User: What surface does this antibody Fv cover on its target, a putative helix-turn-helix protein from Microcoleaceae?

Target: MIEEENNQEVRRTTLSRQLREKAGLTREQLAAIIGDIAVSTLARWENNGVEPSMTRQQWHNFCRAVGVNFEDLPMVLSEKVLVA

Starting design: VH: QVQLVQSGAEVKKPGASVKVSCKASGYTFTRHQMHWVRQAPGQGLEWMGTIRPLFDVINYAQKFQGRVSMTRDTSTSTVYMELSSLRYEDTAVYYCARAPRYETSGGLSAYVNALGYWGQGTLVTVSS VL: QSVLTQPASVSGSPGQSITISCTGTSSDFENSDYISWYQQHPGKAPKLMIYEVSERPSGVSSRFSGSKSGNTASLTISGLQAEDEADYYCFSYDSSDGSVFGGGTKLTVL

Computed backbone of the complex, before any changes:
């Protein structure tokens, strides 16, 4: 197990982080667009495996900010996935 | 086809302001971010900021905070960059550049933080 | 202010491969895969050559490739040709300043 960690470069980030970064937004900017959310909450979603929980309006704002349709999102955003 | 057509060259005195326009065509204006980048003679590229036409959220590079204002007019598909309190070192070619939008490997259409399409550039000369 | 550091110049002979580095210092750069590379010939606007570390836009030669390891991104040009002589810039997201260009690298083909 230790040797495998030393011999593999597997970079994983959560889909929520990937979407924010692809949109060119800082966590502060995305928090401002979402509304009524702390920057630290976004950081937990991105780094700590916390599934995003938002109001209907906040989800609307999020999806428009990162350029996706809500219905096209996978059911879990907190899983880390391989970086494309 | 995507086109970004910028306003013509300008000569300004120190202390004045300049407003450069960038008219977009060939795509849905509100679906793409627009960047402003400048390049002083013989120097590298310098990112100035990003405007998102759909939202009231603008990123300014810290160096220009307080001197730069970016606006848009969705009815004419035009973005503007205004730089105030001009100095001799503000002499540069100013570019607008549109971010591309590509489909991700998961099938989601998403923004890309890159400068895929560039305007022709606008020379702003600051001289007394 | 955050800076992306590139060598001021690199050179190579026709047919060789060369690599241009782009090194960041912020944790956002180390964790970001949103690096792009631009080619600029004198008097012209820059052209996007690579986005998202290693992706090529349509119409860009496969001689151009990109990679990233840790805090260093790299642009590699294989089969070097005279027309590759240009300035090259990396560009990335930086949480302190938003987005930032590297200082640029002049590629000379000898």

Reply: The site spans helix and loop residues from Gln18 to Gln29 and from Arg64 to Val68, along with others including Arg11, Ile33, Asp72, Val83 and Ala84. Every structure and effect on binding here is a prediction model's presumably reasonable guess, and none is measured. H: and L: mark the binder's heavy and light chains, target residues have no prefix, and numbering is sequential along each chain.

User: What do H:R31D, H:Y111F, L:E55K and L:S95V do in the first round?

Reply: Together they rank far better than the start and give us the working design. The start has no reliable placement on the target. Now H:Phe111 lies against Lys22, Ala23, Val66 and Gly67, L:Val95 covers Gly24, Leu25 and Thr26, and L:Lys55 meets Ala84. H:Asp31 makes no lasting contact. Shedding two hydroxyls may suit these largely nonpolar patches, but no change can be credited alone.

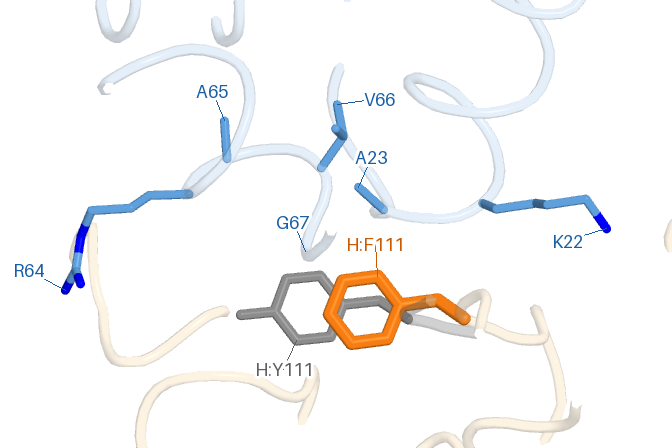
H:Y111F near Lys22, Ala23, Val66 and Gly67, with the old side chain gray, the new one orange and target residues blue. Only one of the repeated predictions is pictured each time, with dashes for its possible hydrogen bonds; only those that persist from model to model count as bonds in the text.

User: What about H:L108I, H:N113R, L:N31E and L:D33W?

Reply: They rank far worse. Beforehand, H:Leu108 rests on Val68 and Asp72, H:Asn113 hydrogen-bonds to the Glu21 backbone, and Arg11 is held by a backbone hydrogen bond from L:Asn31 and a salt bridge from L:Asp33. The variant cannot be placed reliably, so the blame stays unassigned.

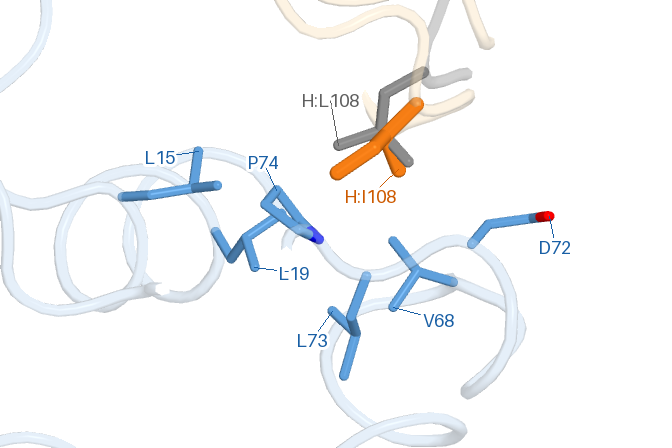
H:L108I beside Val68 and Asp72.

User: And H:R101H, H:L108F, H:F111L and L:V95Y?

Reply: Predicted affinity is far lower, and no dependable complex emerges. The changes disturb H:Arg101, which bonds to the Gly67 backbone, and reshape three hydrophobic contacts. The new rings at H:108 and L:95 might be too bulky, though neither is tested alone.

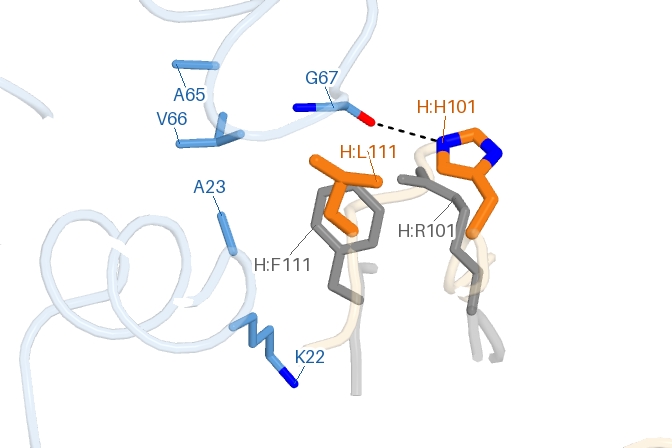
H:F111L and H:R101H near Ala23, Val66 and Gly67.

User: How do H:R52T, H:S109Y, L:V95N and L:S96L fare?

Reply: They score far below the working design, with no settled binding mode. Threonine probably cannot reach the backbone of Ala23, Arg64 and Ala65 as H:Arg52 does, and asparagine puts a polar group where L:Val95 meets Leu25. Both serines only graze the target, and larger replacements may not fit.

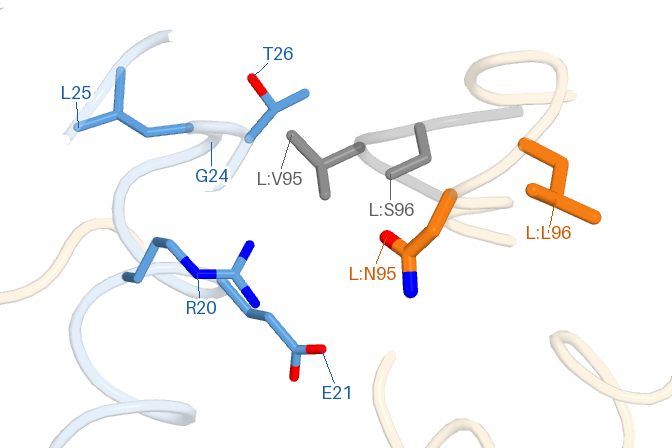
L:V95N and L:S96L overlaid on the earlier design's pose, near Gly24, Leu25 and Thr26.

User: What does H:R101L do alone?

Reply: It is expected to hurt greatly. Leucine's side chain cannot donate arginine's hydrogen bond to the Gly67 backbone, and the binder's placement becomes uncertain. That suggests this long, charged donor is an anchor.

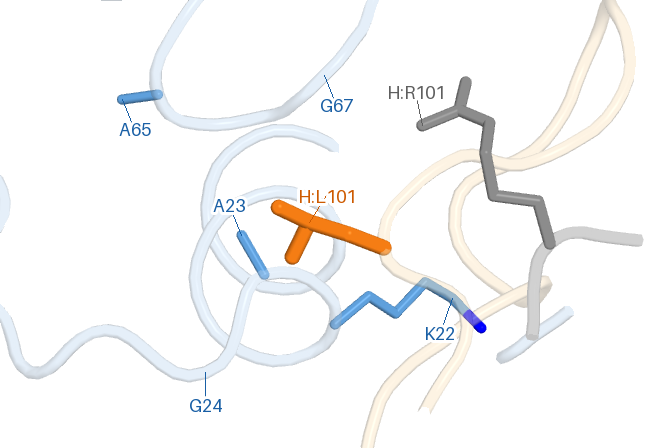
H:R101L overlaid on the earlier design's pose, near Ala65 and Gly67.

User: And H:R52Y?

Reply: It ranks higher and becomes the working design. Arginine bonds to the backbone of Ala23, Arg64 and Ala65; tyrosine keeps the latter two bonds and leans on Ala65. Meanwhile H:Gln33 takes over the Ala23 backbone, and H:Asn59 gains a bond to the Gly24 backbone. The ring seems to add packing while letting its neighbors engage.

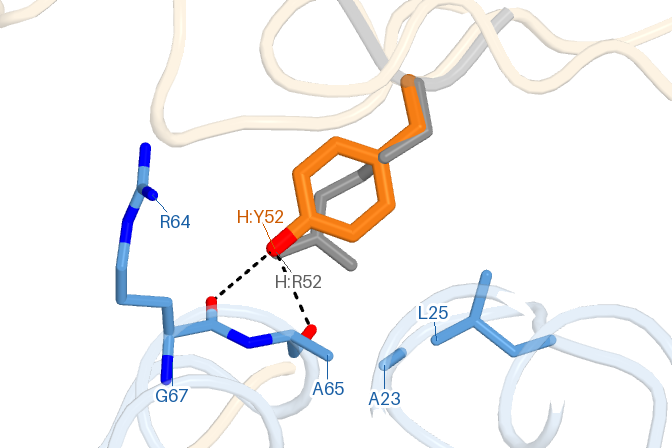
H:R52Y among Ala23, Leu25, Arg64 and Ala65.

User: What happens with L:E52Q?

Reply: Predicted affinity is much lower. Glutamate forms a salt bridge with Lys22, whereas neutral glutamine only brushes Lys22 and Ala84. Elsewhere, H:Val57 shifts from Leu25 to Ile33, and H:Asn59 and L:Val95 lose hold of Gly24. Since the side chains are similar in size, the charge probably helps seat the binder.

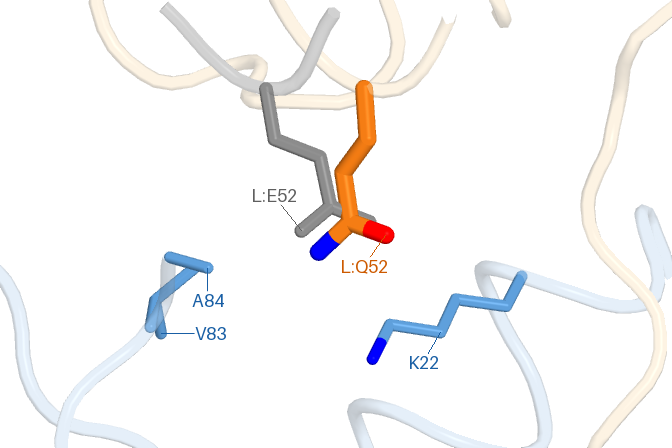
L:E52Q beside Lys22, Val83 and Ala84.

User: How about H:N59S?

Reply: It ranks about the same and is not kept. Asparagine's hydrogen bonds to Gln29 and the Gly24 backbone disappear, and serine replaces neither. Perhaps they offer little over bonds to water.

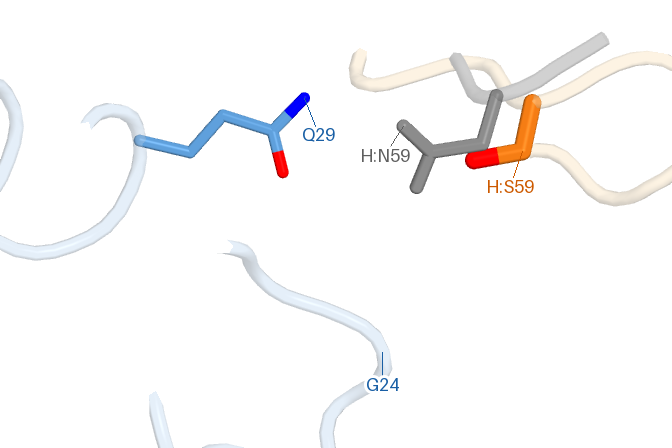
H:N59S near Gly24 and Gln29.

User: And L:Y34F?

Reply: This scores below the working design. Phenylalanine still lies against Glu21 and also meets Lys22, but tyrosine's hydrogen bond to Glu21 is gone. The hydroxyl appears useful beside that carboxylate.

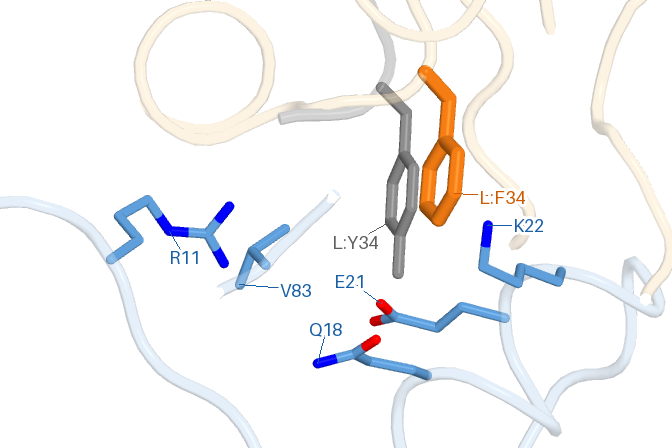
L:Y34F beside Glu21 and Lys22.

User: What does H:F111Q do?

Reply: It ranks far lower, leaving no trustworthy placement. A flexible, polar amide probably cannot substitute for the ring that spans Lys22 and Ala23 on one side and Val66 and Gly67 on the other.

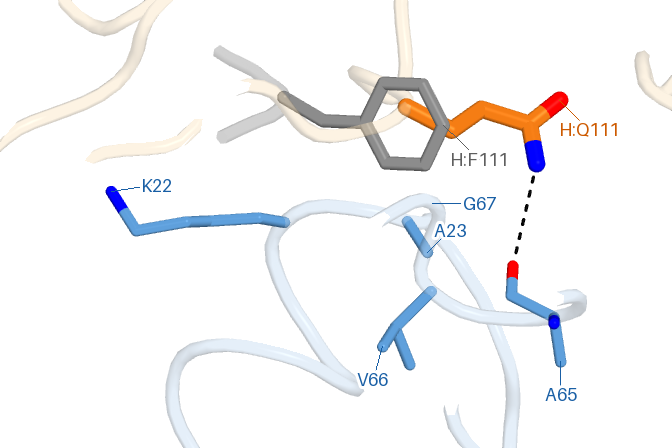
H:F111Q among Lys22, Ala23, Val66 and Gly67.

User: What of a round with H:Y52N, H:L54A, H:F111A and L:V95N?

Reply: The set is expected to hurt badly, and the complex is no longer well defined. It removes the rings at H:52 and H:111, makes the contact with Leu25 polar, and trims H:Leu54, which only grazes Arg64. Lost packing is a plausible cause.

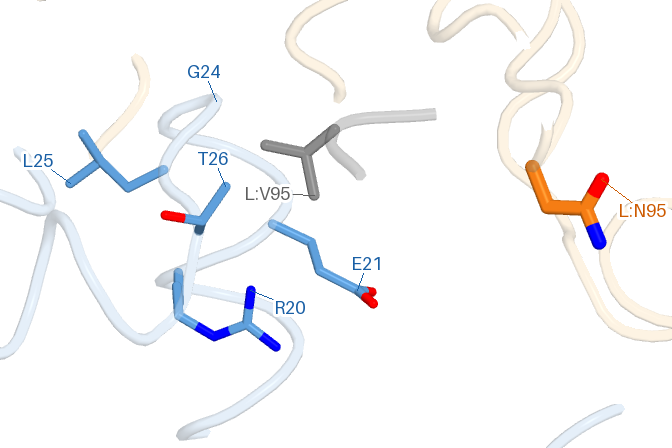
L:V95N overlaid on the earlier design's pose, near Gly24, Leu25 and Thr26.

User: And H:L54E?

Reply: Predicted affinity is higher, so it joins the working design. Where leucine hardly reaches Arg64, glutamate lies along it and forms a salt bridge, the likely source of the gain. H:Tyr52 also picks up Leu25, while L:Lys55 leaves Ala84.

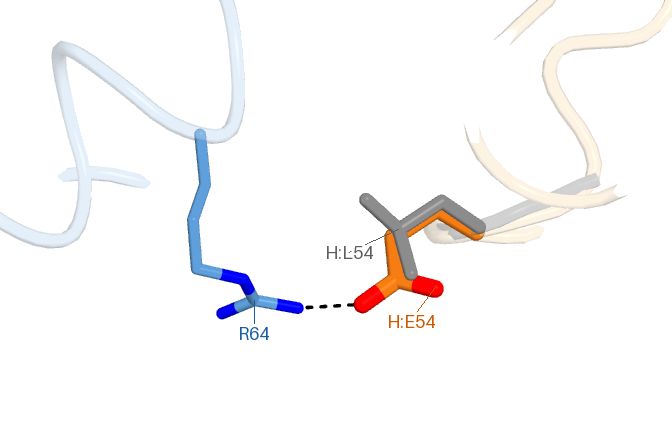
H:L54E beside Arg64.

User: How does L:D97T compare?

Reply: It ranks worse. Neither side chain contacts the target consistently. Elsewhere L:Asp33 gains a salt bridge with Arg11 and H:Glu54 loses its packing against Arg64, but the contacts do not clearly explain the result.

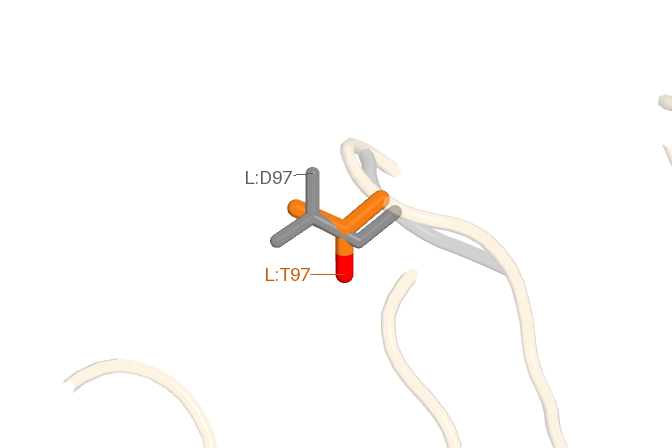
L:D97T, with no target residue close enough to draw.

User: And L:Y93F?

Reply: It scores about level, and tyrosine stays. Either ring covers Gly24, so this hydroxyl seems dispensable, unlike that of L:Tyr34.

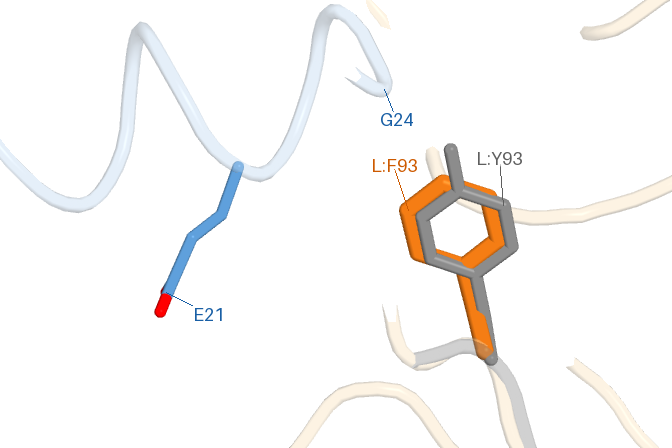
L:Y93F near Glu21 and Gly24.

User: What about H:N59Y, H:L108F, H:N113K and L:E52T?

Reply: They rank far lower, with no clear binding mode. The salt bridge from L:Glu52 to Lys22 is removed, and lysine replaces H:Asn113 beside that same positive residue, inviting repulsion. Added bulk near Gln29 and Val68 may contribute too.

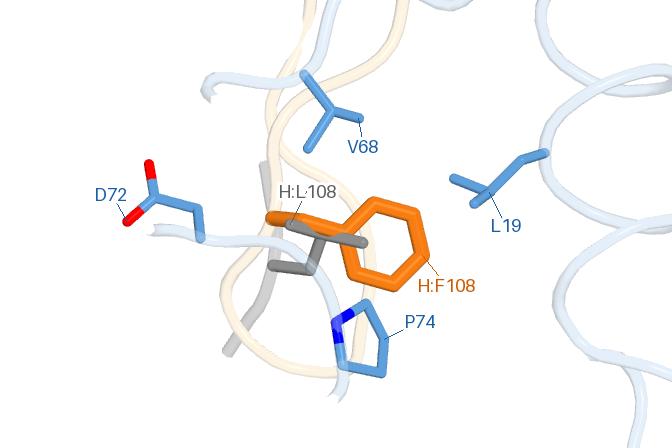
H:L108F near Leu19, Val68 and Asp72.

User: And H:I58K, H:A110M, H:N113Q and L:N31D?

Reply: This set scores above the working design and replaces it. H:Ala110 scarcely reaches Lys22, whereas methionine lies against both Lys22 and Leu19. H:Gln113 trades asparagine's packing on Lys22 for a bond to its backbone and contact with Gly24. H:58 still skims Gln29, and L:31 still meets Arg11. Longer reach at H:110 and H:113 could explain the gain, though neither is isolated. L:Lys55 also ends up near the like charge of Lys22.

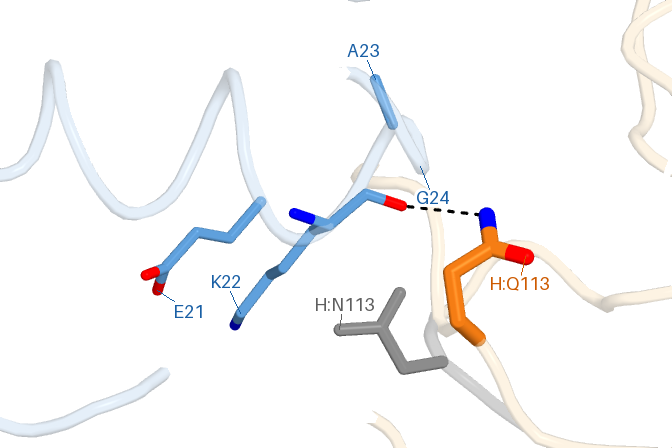
H:N113Q beside Lys22, Ala23 and Gly24.

User: How do H:F111Y, L:D31M, L:S54A and L:V95L do?

Reply: They are expected to hurt. H:Tyr111 keeps phenylalanine's contacts and adds Lys22, but L:Met31 loses Arg11 and L:Leu95 loses Thr26. L:54 has no lasting contact either way. The lost contacts, or the cost of burying a hydroxyl, might be responsible.

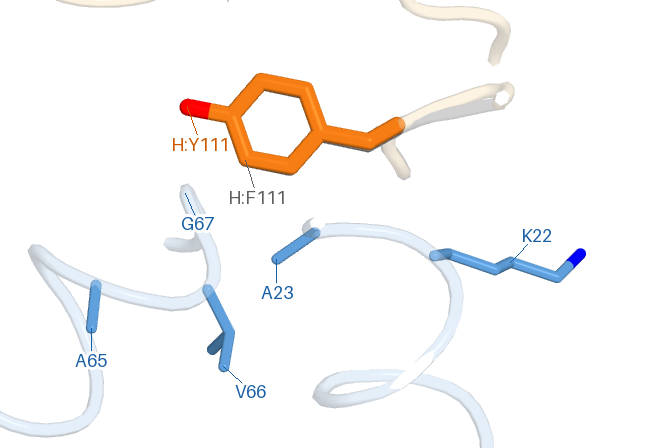
H:F111Y among Lys22, Ala23, Val66 and Gly67.

User: And H:Y52F, H:E54L, H:R101I and H:V112I?

Reply: Predicted affinity is far lower, and the placement is unreliable. The new side chains cannot supply the hydrogen bonds to the Arg64, Ala65 and Gly67 backbone, or the Arg64 salt bridge. H:Val112 only brushes Lys22. Judging by H:R101L, losing arginine might be enough.

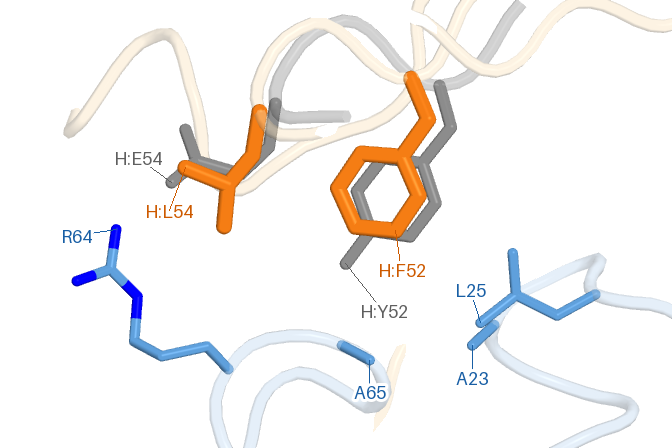
H:Y52F and H:E54L near Leu25, Arg64 and Ala65.

User: Which design is best overall?

Reply: The working design from round sixteen, which ranks far above the start and has a confidently predicted interface. It carries H:R31D, H:R52Y, H:L54E, H:I58K, H:A110M, H:Y111F, H:N113Q, L:N31D, L:E55K and L:S95V.

Final design: VH: QVQLVQSGAEVKKPGASVKVSCKASGYTFTDHQMHWVRQAPGQGLEWMGTIYPEFDVKNYAQKFQGRVSMTRDTSTSTVYMELSSLRYEDTAVYYCARAPRYETSGGLSMFVQALGYWGQGTLVTVSS VL: QSVLTQPASVSGSPGQSITISCTGTSSDFEDSDYISWYQQHPGKAPKLMIYEVSKRPSGVSSRFSGSKSGNTASLTISGLQAEDEADYYCFSYDVSDGSVFGGGTKLTVL

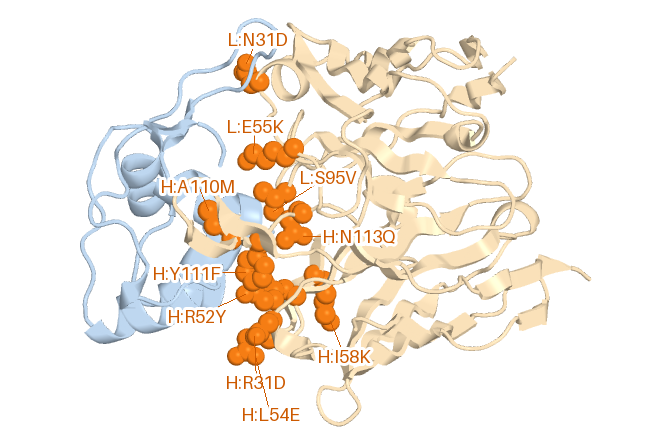
The whole final complex, with the target pale blue, the binder pale orange and side chains that differ from the start as orange spheres.

User: What does this target want from a binder?

Reply: The predictions favor hydrogen-bond donors for its exposed backbone, especially H:Arg101 at Gly67 and H:Tyr52 at Arg64 and Ala65. They favor acids facing its basic residues, L:Glu52 at Lys22 and H:Glu54 at Arg64, plus the L:Tyr34 hydroxyl at Glu21 and a nonpolar ring, H:Phe111, between Ala23 and Val66.

With support only from grouped changes, they also favor compact L:Val95 on the Gly24 loop, hydrophobic H:Leu108 and H:Met110 at Val68 and Leu19, and H:Gln113 reaching the Lys22 backbone. H:59 tolerates serine and L:93 phenylalanine. They argue against neutralizing L:Glu52, making H:101 aliphatic, putting a polar amide at H:111, or swapping L:Asp97 for threonine, even though it makes no steady contact.